# A helical minibinder against the OCT domain of Obg

The starting design is an 88-residue minibinder that rests two helices against the OCT domain of the GTPase Obg from Mycolicibacterium paratuberculosis.

Target sequence: PVPVDDSGFRVEPDPRQPGAFVVSGARPERWVRQTNFDNDEAVGYLADRLARLGVEEELLRLGARPGCAVTIGDMTFDWEP

Starting design: MTVLARLNRAYAHFRRQLRGLGPLMSDNLYARAQLTLYMKWRRARRKIEATDDEDEQRRYLRDFVRSARAHMRQVRRDIVASLAAAAQ

Predicted complex (target, then binder):
Amino acid sequence: PVPVDDSGFRVEPDPRQPGAFVVSGARPERWVRQTNFDNDEAVGYLADRLARLGVEEELLRLGARPGCAVTIGDMTFDWEP
Amino acid sequence: MTVLARLNRAYAHFRRQLRGLGPLMSDNLYARAQLTLYMKWRRARRKIEATDDEDEQRRYLRDFVRSARAHMRQVRRDIVASLAAAAQ
């Protein structure tokens, strides 16, 4: 059966930039939109939720290197595992 | 003071610098700057927590500070480029 993990996330290589990745999905995109980046507890919470959802595990599976650009919705960051 | 406590103080210092530059950044650039800094801190924290060797811990702290300073320089360059583009 389809897992209840709300697998509405996907990690794919960014076709426009070798070595970069795009994360899509309603939950990660919503979480980014809702984060107040002035609040370090909120930033940590976002990072933890992305990890728990499996985003970082999937990046590793796809061969992502430290420092690579990762885009979620409108936000891009440099990933450091 | 432990190396971990020193790491956390350094992180707080760089977060304050980013916050001070925030009015000069778009929301997306600011989010990128803050999350990237957080990720660098988390990597350093994990490395420090994974060893009891204080010399290694101090090396990881130095690596974080160097990386965070480079990040701050890049953020400032991005701001200047953004202002220069707006002036043209």

All structures here, and all verdicts on whether a mutation strengthens, weakens or preserves binding, are computed rather than measured.

The binder's first helix offers Arg15 and Arg19 to an acidic patch on the target, Asp38 and Asp40. Its second helix supplies the rest of the interface. There, binder Tyr30, Ala31 and Gln34 gather around Phe37 in a target loop, and binder Tyr38 lies against Val43, Gly44 and Ala47 of a target helix. Binder Asn28, Arg32, Leu35, Thr36, Met39, Lys40 and Arg43 follow the target from Asp74 to Pro81, a stretch that is mostly strand, while binder Arg42 pairs with target Glu56.

## The target loop and its surroundings

Against the target, R19K/Q34I makes for a better predicted binder. Binder Lys19 keeps the arginine's hydrogen bond to the backbone of target Asp38, but its salt bridge is with target Asp40 instead of Asp38. Binder Arg15 loses its own bond to that backbone. Binder Ile34 touches target Phe37, as the glutamine does, and also reaches target Val43. A hydrophobic side chain plausibly suits these nonpolar neighbours, although the mutations arrive together and neither can take the credit alone. Both are carried forward, and this mutant becomes the incumbent, the best design so far.

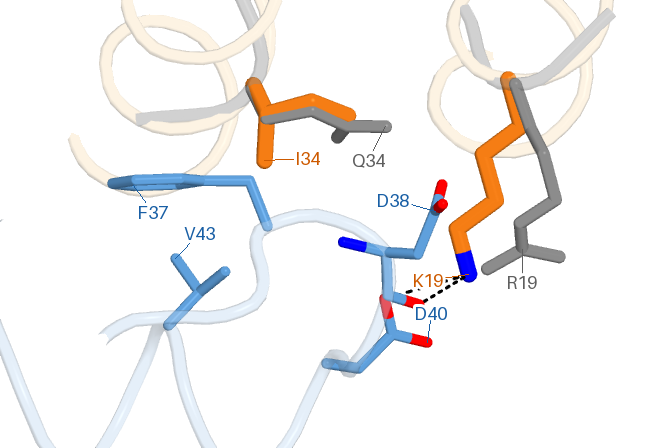
R19K/Q34I is shown with old side chains in gray, new ones in orange, and target Phe37, Asp38, Asp40 and Val43 in blue. Here and below, any dashes link polar atoms that lie close in one sampled model; some don't hold up in repeat predictions, and the text doesn't count them.

Swapped into the incumbent, Y30Q is predicted to impair binding severely. Binder Tyr30 lies against target Phe37 and Asp38 and hydrogen-bonds to the aspartate, whereas glutamine only grazes Asp38. Binder Lys19 also loses its hydrogen bond and salt bridge, and new salt bridges elsewhere do not compensate. The likely lesson is that this site uses both the ring and the hydroxyl of tyrosine, which stays.

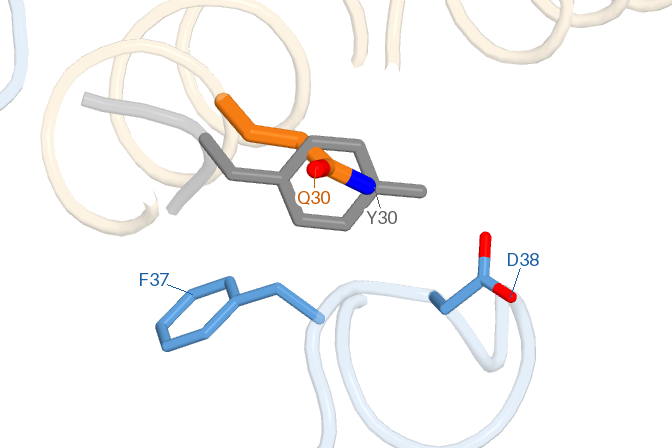
Y30Q is shown beside target Phe37 and Asp38.

For the R15H mutant, modelled binding is weaker than that of the incumbent. Binder Arg15 leans on target Asp40 and forms a salt bridge with it, while histidine offers a hydrogen bond. Binder Lys19 again loses its polar links to target Asp38 and Asp40. Histidine is shorter and mostly uncharged at neutral pH, so it probably complements the acidic patch less well. Arginine is retained.

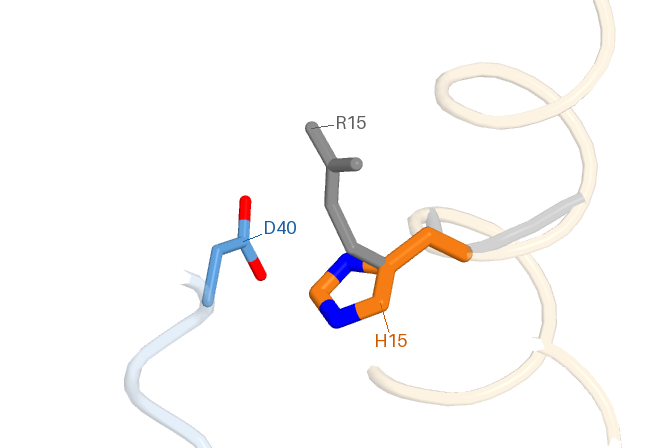
R15H is shown with target Asp40.

The predicted effect of Y30H/M39R is strongly unfavorable for binding. In the incumbent, binder Tyr30 engages target Phe37 and Asp38, and binder Met39 meets target Phe77 and Glu80. The mutant cannot be placed reliably on the target, so there are no new contacts to interpret and the blame cannot be divided. Neither mutation is kept.

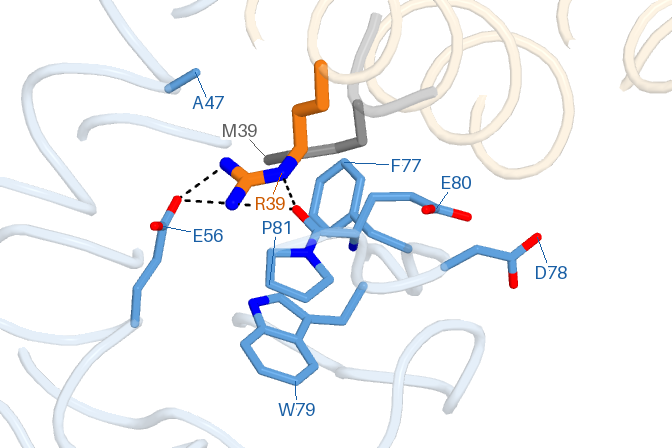
M39R is shown among target residues including Ala47, Glu56, Phe77 and Glu80.

A31Y makes for a much worse binder in the prediction. Both alanine and tyrosine at binder position 31 touch target Phe37. With the larger residue, however, binder Tyr30 loses its contact with that ring and its hydrogen bond to target Asp38, and binder Lys19 loses its bond to the Asp38 backbone. The added bulk appears to crowd its neighbours out of position, and alanine stays.

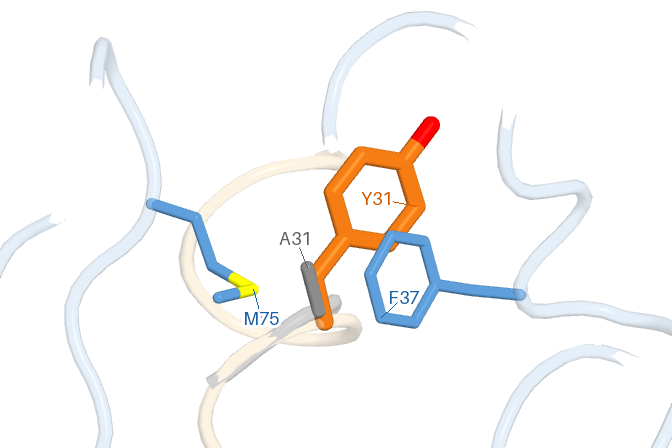
A31Y is shown with target Phe37 and Met75.

## Along the target strand and the adjoining helix

Introduced into the incumbent, T36H weakens computed binding. Binder Thr36 sits against target Asp78 and hydrogen-bonds to its backbone. Histidine still touches Asp78 but bonds to target Glu80 instead. Meanwhile binder Leu35 parts from target Met75, binder Met39 from target Phe77, and binder Arg42 from the backbone of target Glu80. This suggests that the helix settles differently along the strand, and the mutation is dropped.

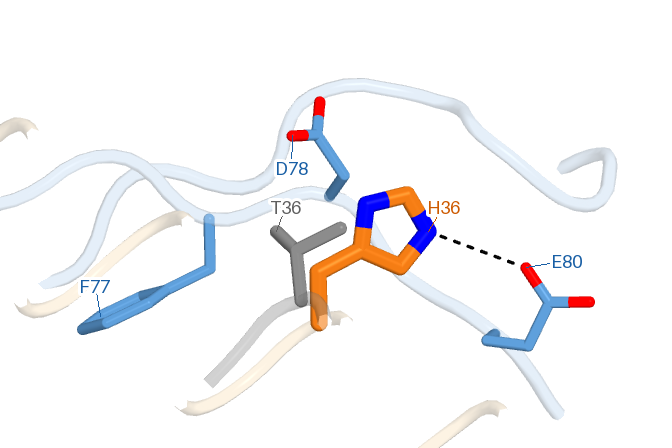
T36H is shown beside target Phe77, Asp78 and Glu80.

The L35W mutant is expected to bind more weakly than the incumbent. Binder Leu35 nestles against target Met75 and Phe77. Tryptophan keeps Phe77, exchanges Met75 for target Leu46 and Ala47, and hydrogen-bonds to the backbone of target Asp78. Binder Thr36 loses its own backbone bond and packing there, although it gains a different hydrogen bond to Asp78. The indole seems to win its contacts at a neighbour's expense, and leucine remains.

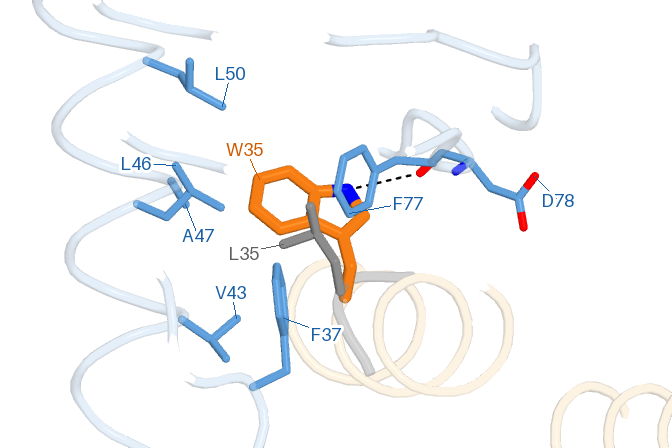
L35W is shown among target residues including Leu46, Ala47, Phe77 and Asp78.

The computed effect of T36Y is unfavorable for binding. Tyrosine at binder position 36 touches target Asp78 without the threonine's backbone hydrogen bond, and binder Leu35, Met39 and Arg42 lose the same contacts as with histidine. Since two different rings give the same pattern, we can infer that the site prefers a small side chain able to bond to the strand's backbone. Threonine is kept.

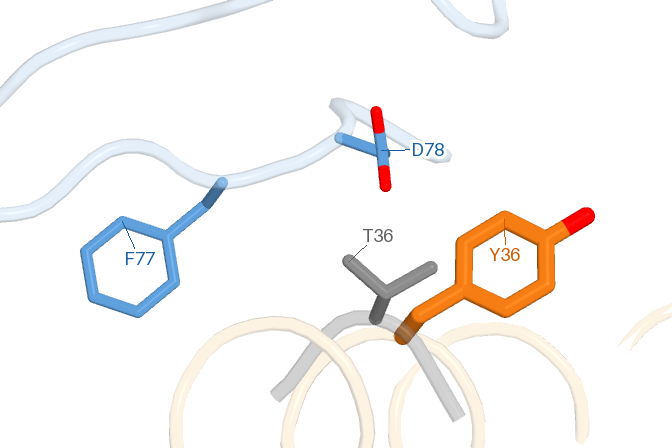
T36Y is shown with target Phe77 and Asp78.

Against the target, R42Y makes for a far worse predicted binder. Binder Arg42 forms a salt bridge with target Glu56 and a hydrogen bond to the backbone of target Glu80, whereas tyrosine finds no lasting partner. Binder Lys19, Leu35 and Thr36 lose interactions too. Arginine's reach and positive charge probably let it tie these two parts of the target to the binder in a way a neutral ring cannot. The incumbent stands.

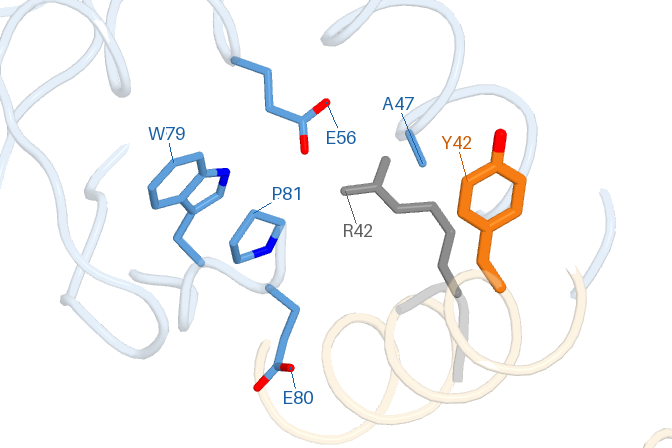
R42Y is shown near target Ala47, Glu56, Trp79, Glu80 and Pro81.

Swapped into the incumbent, N28S does not appreciably alter predicted binding. Binder Asn28 rests on target Asp74 and hydrogen-bonds to its backbone, while serine only brushes it. That bond apparently matters little at this end of the interface. With no gain to carry forward, asparagine stays.

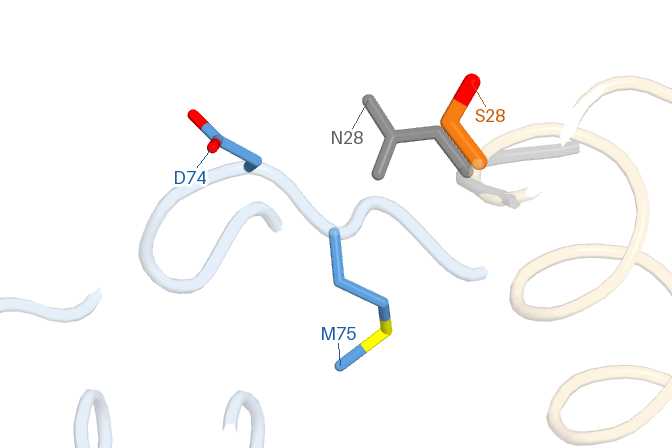
N28S is shown beside target Asp74 and Met75.

For the M39Y mutant, modelled binding is stronger than that of the incumbent. Binder Tyr39 preserves the methionine's contacts with target Phe77 and Glu80 and adds target Ala47 and Trp79. Binder Leu35 also picks up target Phe37, and binder Arg43 settles against target Pro81. Fuller coverage of the nonpolar surface between the target's helix and strand is a likely explanation. This mutant becomes the incumbent.

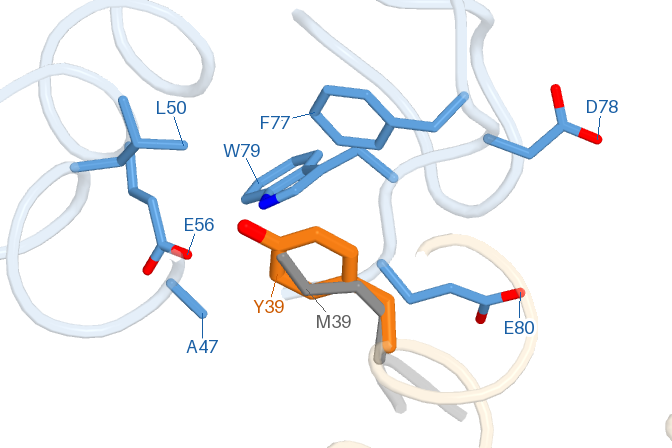
M39Y is shown among target residues including Ala47, Phe77, Trp79 and Glu80.

## The strand around target Thr76

The predicted effect of K19R/R32S is neutral for binding. Binder Lys19 engages target Asp38 and Asp40, while the restored arginine scarcely reaches Asp38. Binder Ser32 replaces the contact of Arg32 with target Thr76, and its salt bridge with target Asp78, with a hydrogen bond to the Thr76 backbone. The mutations could each be harmless or could offset one another. Neither is adopted.

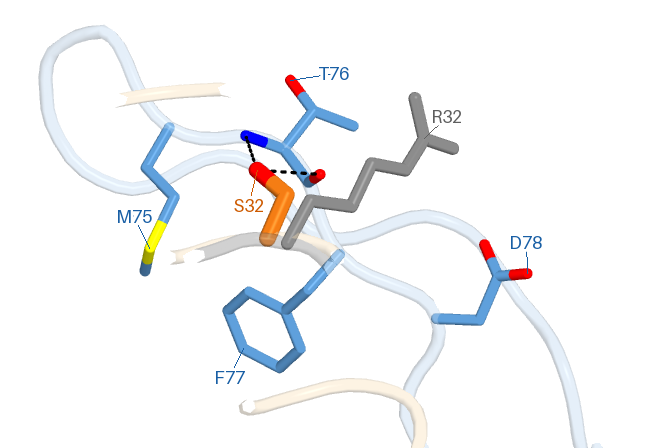
R32S is shown along target Met75, Thr76, Phe77 and Asp78.

R32G makes for a slightly better binder in the prediction. Binder Gly32 gives up the salt bridge with target Asp78 and only skims target Met75, Thr76 and Phe77. Binder Asn28 gains contact with target Met75, but other interactions lapse, including the salt bridge from binder Lys19 to target Asp40. The contacts do not explain the small gain, and glycine usually costs helix stability, so we should be wary of generalizing. The mutant becomes the incumbent.

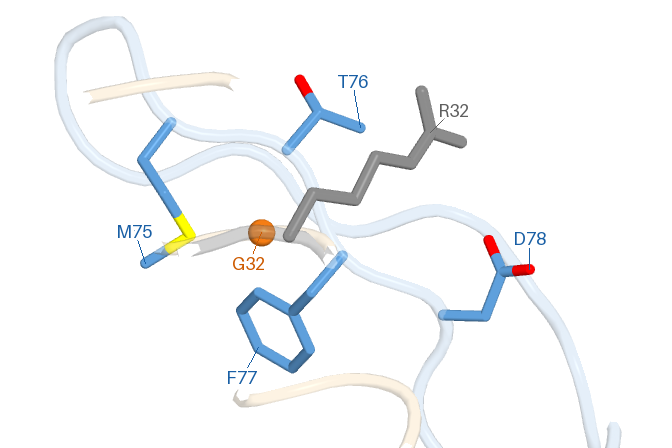
R32G is shown with target Met75, Thr76, Phe77 and Asp78.

## The nonpolar middle of the interface

Placed in the incumbent, Y39L leaves computed binding about the same. Binder Leu39 loses the tyrosine's contact with target Ala47 but keeps target Phe77, Trp79 and Glu80. Leucine and tyrosine both reach Trp79, which methionine does not, so that contact may matter more than an aromatic ring does. Tyrosine is retained.

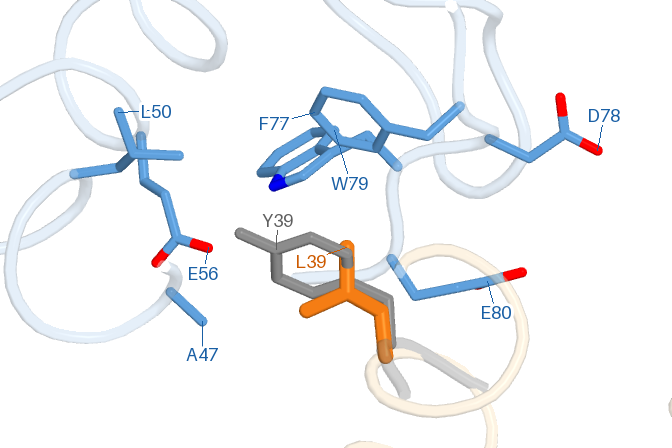
Y39L is shown among target residues including Ala47, Phe77, Trp79 and Glu80.

The I34L mutant has predicted binding on par with that of the incumbent. Binder Leu34 stays against target Phe37 but lets go of target Val43, and binder Lys19 regains its salt bridge with target Asp40. Either aliphatic shape seems adequate beside the phenylalanine, and isoleucine stays.

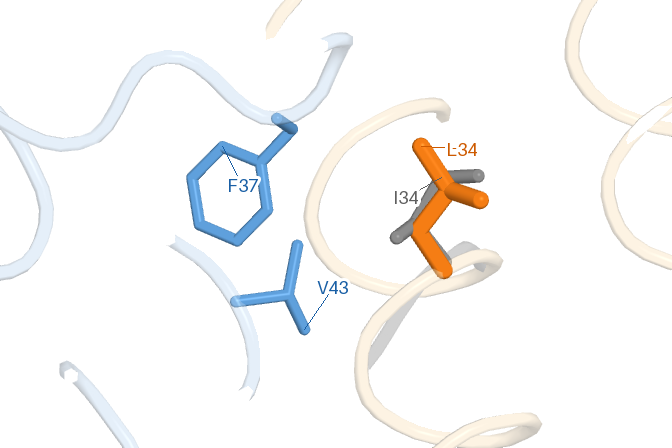
I34L is shown beside target Phe37 and Val43.

The modelled effect of L35N is neutral for binding. Binder Asn35 keeps the leucine's contacts with target Met75 and Phe77 and adds target Phe37, while binder Ile34 parts from target Val43. Asparagine is polar but close to leucine in size. Taken with the tryptophan result, this suggests that fit matters more here than hydrophobicity. The incumbent is unchanged.

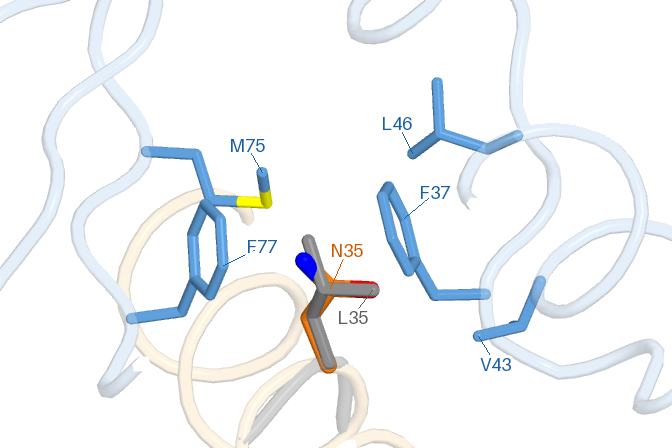
L35N is shown with target Phe37, Val43, Leu46, Met75 and Phe77.

## The interface as a whole

The best design overall carries R19K/R32G/Q34I/M39Y. It is predicted to bind far better than the starting design, and its interface is modelled with confidence.

Final design: MTVLARLNRAYAHFRRQLKGLGPLMSDNLYAGAILTLYYKWRRARRKIEATDDEDEQRRYLRDFVRSARAHMRQVRRDIVASLAAAAQ

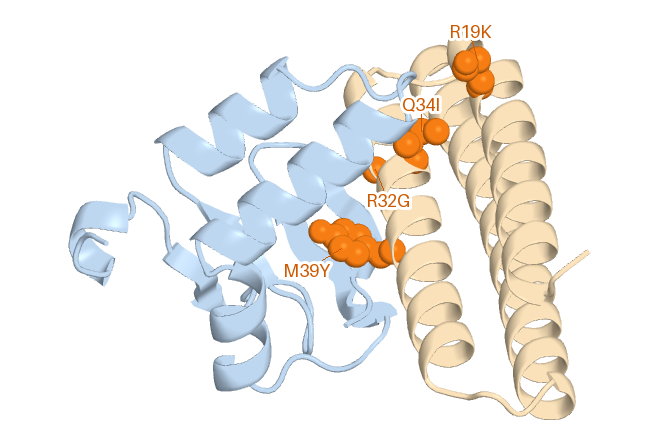
The whole final complex is shown with the target in pale blue, the binder in pale orange, and the side chains that differ from the start as orange spheres.

At the target's loop, the predictions favor a binder with Tyr30 against target Phe37 and Asp38, a small Ala31 beside it, and isoleucine or leucine at position 34. They favor positive charge where binder Arg15 meets target Asp40 and, especially, where binder Arg42 meets target Glu56. Binder Lys19 also faces the acidic patch, but its contribution is never isolated.

Along the strand, they favor binder Thr36 bonded to the backbone of target Asp78, a medium-sized residue at binder position 35, and tyrosine or leucine at binder position 39 to reach target Trp79. Binder position 28 tolerates serine, and position 32 needs no salt bridge. Binder Tyr11, Tyr38, Lys40 and Arg43 also contact the target in the final model, but their preferences are untested.

The changes to avoid, according to the predictions, are bulky rings at binder positions 31, 35 and 36, and replacements that give up the ring and hydroxyl of Tyr30 or the reach and charge of Arg15 and Arg42.